Designing a nanobody against a DUF2750 protein

The surface this nanobody covers is a stretch of loops rich in acidic residues, next to a helical patch bearing tryptophan and leucine. It belongs to a DUF2750 domain-containing protein from Alteromonadaceae. All structures and outcomes here are model predictions, untested by experiment.

Target sequence: MTNKNDVIAQSDPQSRYLFFMQSAVDHQEIWILNDSDGCVMFNTDDEDCVPVWPSQEHAQAWAVDEWQDCEAKSIELKVWLERWTRGLEGDELAVVVFPNIEQEGYVMDPEELDAALRKKMNKQQSR

Starting nanobody: QVQLVESGGGLVQAGGSLRLSCAASGRTFLIGRMGWFRQAPGKERDIVAAITILGGSTYYADSVKGRFTISRDNAKNTVYLQMNSLKPEDTAVYYCNAKSRRWSPGGPDDSWGQGTQVTVSS

Backbone model:
């Protein structure tokens, strides 16, 4: 049984993606899971991905089992767009947006996520 | 840091077999995907085979499919490459590789072993 406040976490991948995009732009931040060695990656059969979440609570919920010593960490959206996109692109990593407990989520290339975030920021400014 | 040490290389006649081992030590909880690469004289280092941390998926270069098998024993932090039906063109230094389970911008690269020579005589 899940907390009522986690309804979005149990929704379909597209709904979670849209929620993440709105949150990231509204709060100007992206949440990762981190420890002293760096950002957590999912190493899957198909590709290596960095998971991202819309809030501290959603990211911190993943600090269980093998990640129990990790903590949610916010990355300023500006820093993400200036440094993380290029770093992830250069290391051929994808991003999985707001994964569910089965580690499924909307998988994007860093360039695709970057473009989508910039587009959403521009729309909110130009109304 | 993660250290990788390869073993099992040597000289073998065409059609023969060898089994390579790669033992990992140090901060092994950081190890994700592991694999084997090879570098023949005057050529670039090329991927041979790779295996995920869970051992559910493998990758093989086309030139070795059906002849080589990669496997992993996580309890021993060791990956193996069984090489059958060896050909002279398999002659190379074989390197073990491990990708990290953590990432940061500008962070450290993959872990590599020092390599083990495989020579296949005709």
């Amino acid at each position: 049984m899940t907390n009522k406040n986690d309804v979005i976490a149990q929704s379909d991948p597209q709904s979670r993606y849209l929620f993440f995009m709105q949150s990231a732009v509204d709060h100007q931040e992206i949440w990762i899971l981190n420890d002293s060695d760096g950002c957590v990656m999912f190493n899957t059969d198909d590709e290596d991905c960095v998971p991202v979440w819309p809030s501290q609570e959603h990211a911190q919920a993943w600090a269980v089992d093998e990640w129990q010593d990790c903590e949610a960490k916010s990355i300023e959206l500006k820093v993400w767009l200036e440094r993380w996109t290029r770093g992830l692109e250069g290391d051929e990593l994808a991003v999985v947006v707001f994964p569910n407990i089965e580690q499924e989520g909307y998988v994007m290339d860093p360039e695709e996520l970057d473009a989508a975030l910039r587009k959403k920021m521009n729309k909110q400014q130009s109304r | 840091q993660v250290q990788l040490v390869e073993s099992g290389g040597g000289l073998v006649q065409a059609g023969g077999s060898l089994r390579l081992s790669c033992a990992a030590s140090g901060r092994t909880f950081l190890i994700g995907r592991m694999g084997w690469f090879r570098q023949a004289p005057g050529k670039e280092r090329d991927i041979v085979a790779a295996i995920t941390i869970l051992g559910g998926s493998t990758y093989y270069a086309d030139s070795v499919k059906g002849r080589f098998t990669i496997s992993r024993d996580n309890a021993k932090n060791t990956v193996y490459l069984q090489m059958n039906s060896l050909k002279p063109e398999d002659t190379a230094v074989y390197y073990c590789n491990a990708k990290s389970r953590r990432w940061s911008p500008g962070g450290p690269d993959d872990s590599w072993g020092q390599g083990t020579q495989v020579t296949v005589s005709s």

Residues are numbered sequentially along each chain, not by an antibody scheme. Edits are always to the binder, and each variant is compared with the parent sequence, meaning the best design so far.

1. Problem: Is the R102D variant predicted to bind less well than the parent sequence? Solution: Yes, far less well. In CDR3, Arg102 lies against target Asp35, Asp37, Gly38 and Val40, forming a salt bridge with Asp35. With aspartate there, no reliable binding pose emerges, probably because a negative charge is repelled by this acidic loop. The edit is dropped.

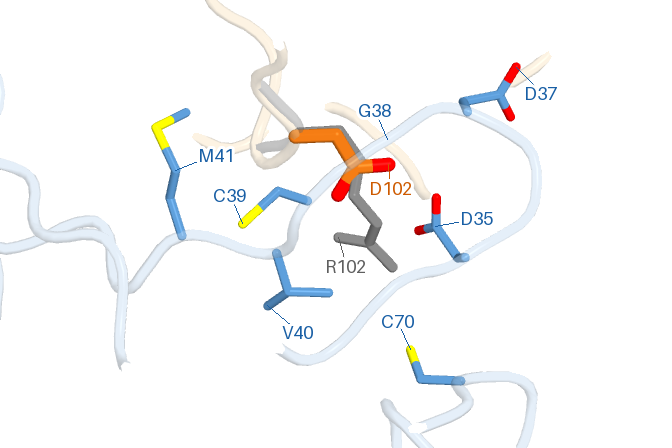
R102D near target Asp35, Asp37 and Val40, with the old side chain gray, the new one orange and target residues blue. These views use one predicted model apiece and draw its polar contacts as dashes; some don't hold up in repeat predictions, and the text doesn't count them.

2. Problem: Is the S57M variant predicted to bind more tightly than the parent sequence? Solution: No, about as tightly. Ser57 in CDR2 only grazes target Asp45, while the longer methionine rests against it. A greasy contact with a charged residue seems to be worth little here, and serine stays.

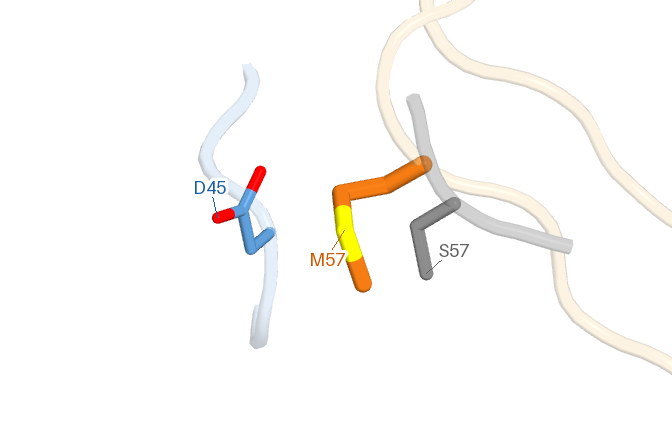
S57M beside target Asp45.

3. Problem: Do F29I and L30V weaken the binder's predicted hold on the target? Solution: No, it is about the same. In CDR1, position 29 trades a faint contact with target Asp37 for one with Glu66, and Val30 leans on Asp37 as leucine does. Binder Arg27 gains a salt bridge to target Asp35, with no evident net benefit. Neither edit is kept.

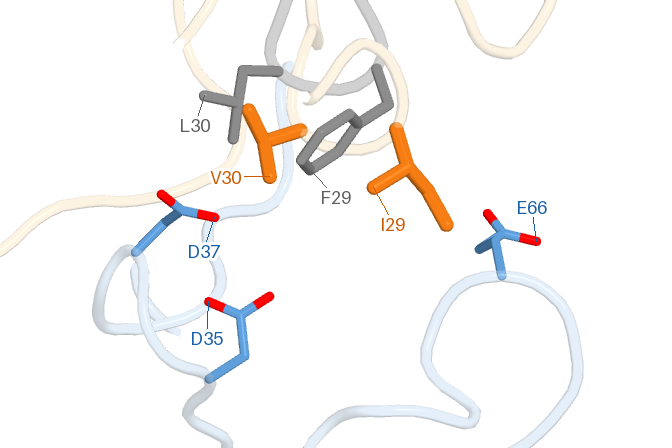
F29I and L30V with target Asp35, Asp37 and Glu66.

4. Problem: Is the T52I variant expected to bind less well than the parent sequence? Solution: No, it is predicted to bind better. Thr52 in CDR2 hardly reaches target Asp45, whereas isoleucine settles against Asn43 and Thr44. Binder Leu54 also gains contact with target Glu66, and binder Ser100 a backbone hydrogen bond to Asn43. The larger branched side chain probably improves the fit along this loop. T52I joins the parent sequence.

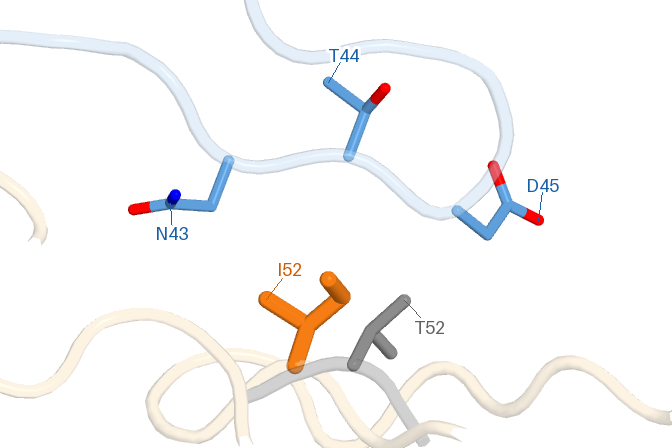
T52I beside target Asn43, Thr44 and Asp45.

5. Problem: Do G32P and R101Y give tighter predicted binding than the parent sequence? Solution: No, far weaker. In CDR1, Pro32 presses on target Asn43, which glycine only brushes. In CDR3, Arg101 hydrogen-bonds to the backbones of target Met41 and Glu66, while tyrosine contacts and hydrogen-bonds to Asp37 instead. Binder Arg102 picks up target Cys39, but Leu30 and Ile52 lose their packing against the target. Either edit could be disturbing the fit, and both are discarded.

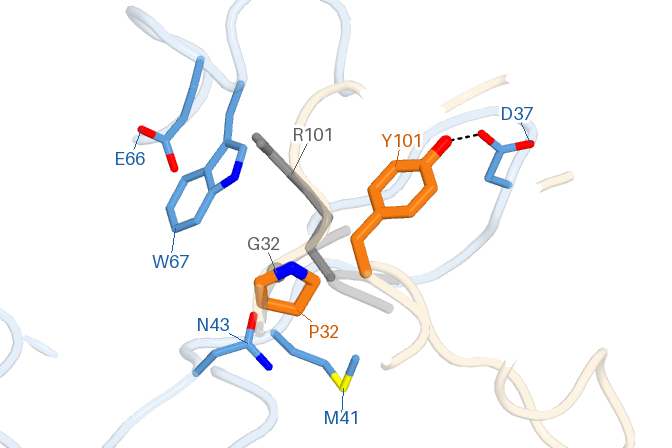
G32P and R101Y with target Asp37, Met41, Asn43 and Glu66.

6. Problem: Does L54K loosen the modelled hold on the target? Solution: No, it is essentially unchanged. Leu54 in CDR2 rests on target Glu66, and lysine replaces that contact with a salt bridge. Binder Pro105 also gains a backbone hydrogen bond to target Arg83. The cost of drawing charged groups out of water may offset the gains. Leucine remains.

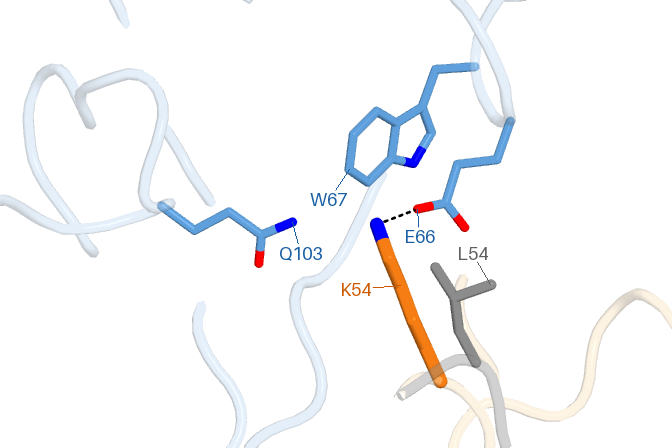
L54K near target Glu66 and Trp67.

7. Problem: Is the variant with R33L and R102K predicted to bind less well than the parent sequence? Solution: Yes, much less well. Arg33 in CDR1 forms a salt bridge with target Asp48 and a hydrogen bond to the Thr44 backbone. Leucine loses both, only skimming Asn43 and Thr44. Lys102 keeps the bridge to target Asp35 and most of arginine's packing, and both it and binder Arg101 reach target Trp67. The contacts point toward position 33, but the pair cannot be separated. Both are dropped.

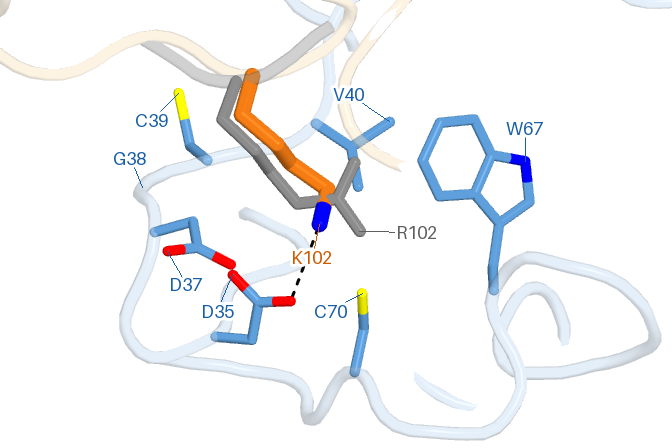
R102K among target Asp35, Asp37, Gly38, Val40 and Trp67.

8. Problem: Do R33E and L54P make predicted binding tighter than in the parent sequence? Solution: No, weaker. Glu33 gives up arginine's bonds and puts a negative charge near target Asp48, while Pro54 retains little of leucine's contact with target Glu66. Repulsion and lost packing may both contribute, and neither edit is kept.

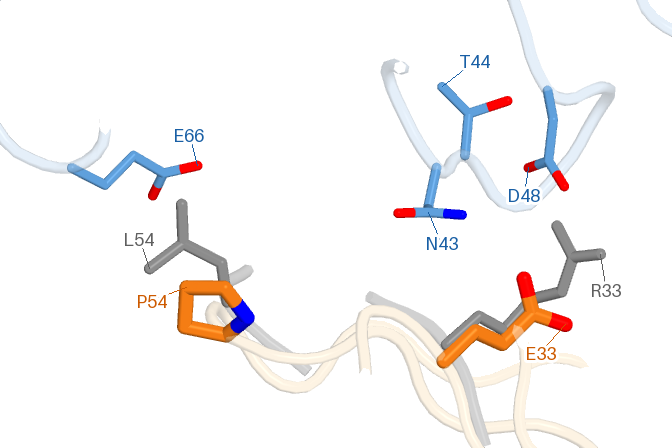
R33E and L54P with target Thr44, Asp48 and Glu66.

9. Problem: Do F29Y and R33K reduce the predicted hold on the target? Solution: No, the hold becomes firmer. Tyr29 sits against target Asp37, which phenylalanine scarcely meets. Lys33 preserves the salt bridge to target Asp48 and the hydrogen bond to the Thr44 backbone, and adds contact with Asn43. Closer packing with the charge pair intact is a plausible explanation, though neither edit can claim sole credit. Both enter the parent sequence.

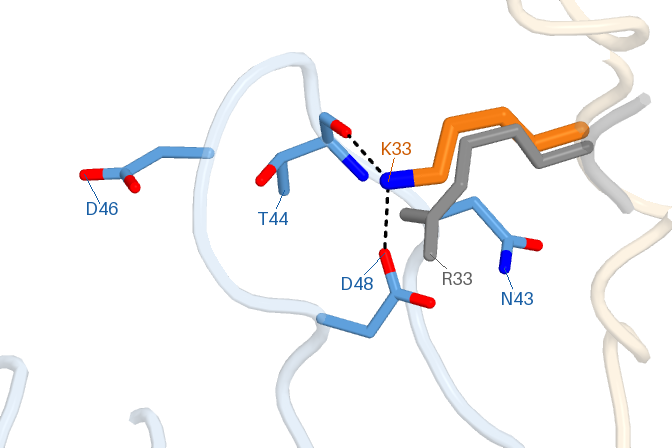
R33K beside target Asn43, Thr44, Asp46 and Asp48.

10. Problem: Is the variant with R101D and R102D expected to bind less well than the parent sequence? Solution: Yes, the prediction is far worse. Position 101 loses its backbone bond with target Met41, and position 102 its salt bridge and packing in the target's Asp35 loop. The binder adopts a different pose, in which neither aspartate keeps a stable contact. Charge repulsion is again the likely cause, and the pair is rejected.

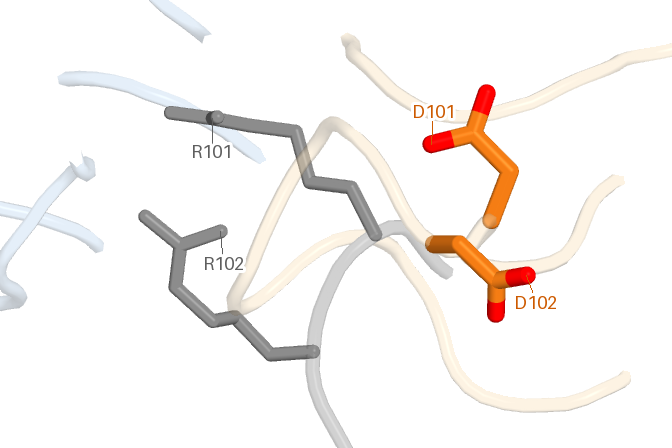
R101D and R102D, with the old binder laid onto the new pose and no target residue close enough to draw.

11. Problem: Do Y59L and R102L yield tighter predicted binding than the parent sequence? Solution: No, much weaker. In CDR2, Leu59 touches target Asp45 as tyrosine does. Leu102 still lies against target Asp37, Gly38 and Val40 but loses Asp35, while binder Trp103 gains packing with target Cys39. The missing salt bridge is a likely contributor, although Y59L may share the blame. Both edits are dropped.

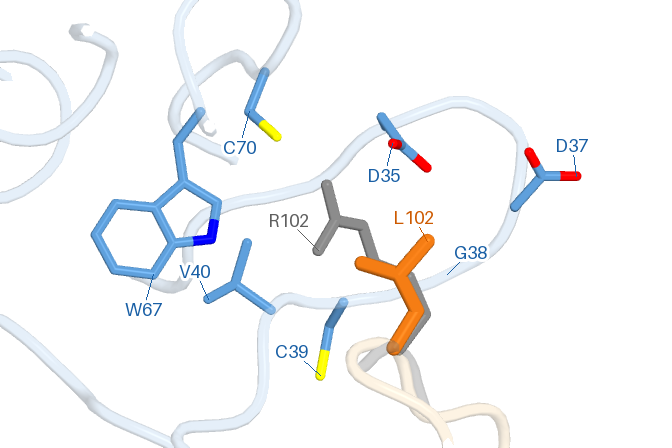
R102L near target Asp35, Asp37, Gly38 and Val40.

12. Problem: Does R102Y lessen the computed hold on the target? Solution: Yes, the hold is reduced. Tyrosine contacts target Asp35, Asp37 and Val40, but no longer Gly38, and offers Asp35 a hydrogen bond in place of the salt bridge. This single edit suggests that a neutral partner cannot match arginine in the acidic loop. Arg102 stays.

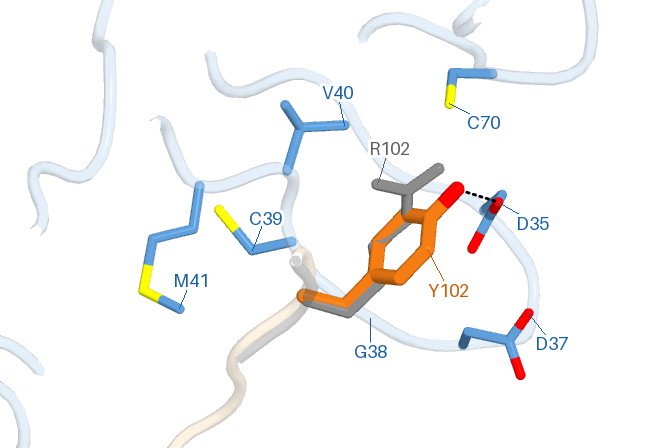
R102Y near target Asp35, Asp37 and Val40.

13. Problem: Is the variant with Y59W and P105L predicted to bind less well than the parent sequence? Solution: No, about as well. Trp59 keeps tyrosine's contact with target Asp45. In CDR3, Leu105 rests on target Trp84 as proline does and also reaches Arg83. The extra bulk brings no apparent advantage, and neither edit is adopted.

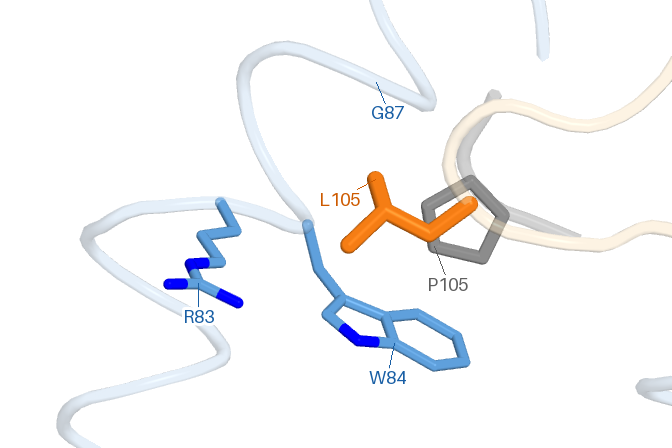
P105L beside target Arg83, Trp84 and Gly87.

14. Problem: Is the G32D variant expected to bind more tightly than the parent sequence? Solution: No, the prediction is far weaker binding. Asp32 turns glycine's slight contact with target Asn43 into a hydrogen bond, and binder Lys99 gains a salt bridge to target Asp48. However, binder Lys33 and Ile52 both lose their packing on Asn43. The variant containing Pro32 also loses that Ile52 contact, suggesting there is little room for a side chain here. Glycine stays.

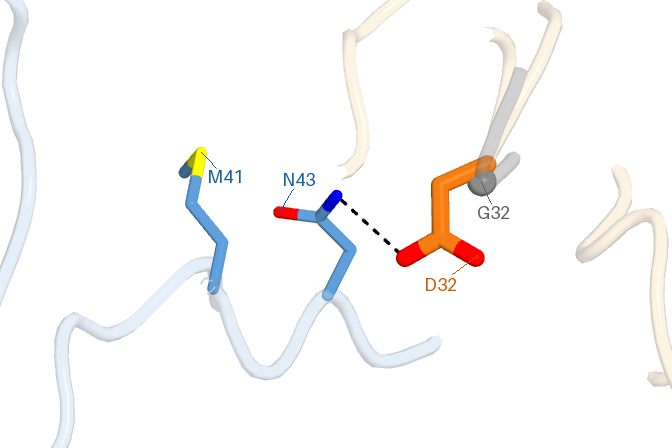
G32D near target Met41 and Asn43.

15. Problem: Do Y59F and D109Y weaken the predicted hold on the target? Solution: No, they strengthen it. Phe59 maintains the contact with target Asp45. In CDR3, Asp109 sits near the like charge of target Asp91, whereas tyrosine nestles against Met41, Asp48, Asp91 and Leu93 and hydrogen-bonds to Asp48. Binder Lys33 adds a hydrogen bond to the target's Asp46 backbone. Replacing repulsion with packing probably helps, though D109Y is not tried alone. Both edits are kept.

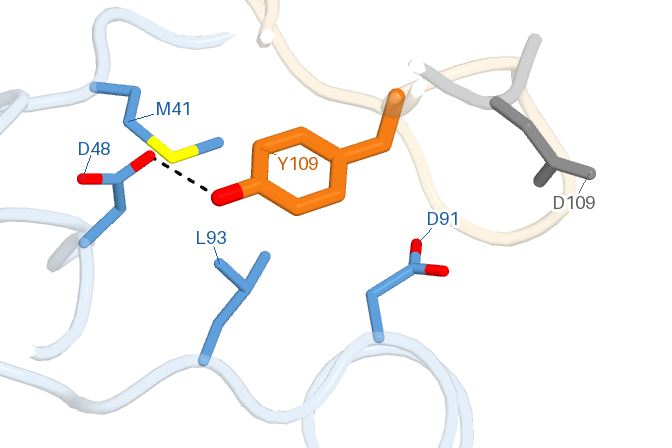
D109Y among target Met41, Asp48, Asp91 and Leu93.

The best design overall carries F29Y, R33K, T52I, Y59F and D109Y. It is predicted to bind far better than the starting nanobody, with a confidently modelled interface.

Final sequence: QVQLVESGGGLVQAGGSLRLSCAASGRTYLIGKMGWFRQAPGKERDIVAAIIILGGSTFYADSVKGRFTISRDNAKNTVYLQMNSLKPEDTAVYYCNAKSRRWSPGGPYDSWGQGTQVTVSS

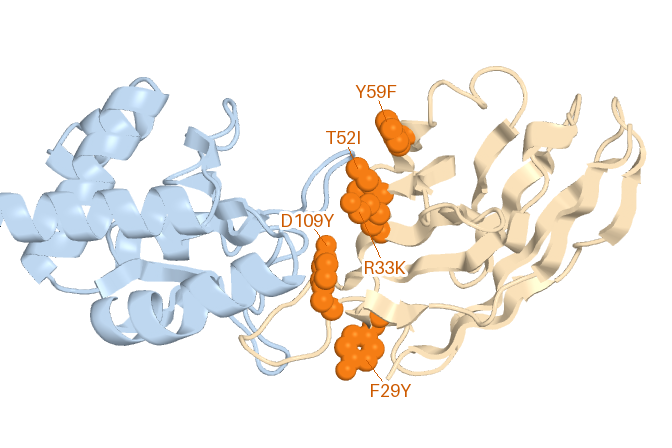
The final complex, with the target pale blue, the binder pale orange and side chains that differ from the start as orange spheres.

So what does this target want? The predictions favor positive charges at specific sites: binder Arg102 facing target Asp35, and lysine or arginine at binder position 33 facing target Asp48. Binder Arg101 and Trp103 form backbone bonds with target Met41 and Cys39. Trp103, which is never varied, also lies against the helical patch at target Trp84 and Leu88.

Around these anchors, the predictions favor close packing, with binder Ile52 against target Asn43 and Thr44 and, as parts of paired edits, Tyr29 on target Asp37 and Tyr109 by target Met41 and Leu93. Binder positions 54, 57 and 105 appear more forgiving, and position 59 seems to accept any of the aromatic rings tried. The predictions argue against replacing binder Arg102 or Gly32, removing the positive charge at 33, or pointing acidic side chains at the target's aspartates.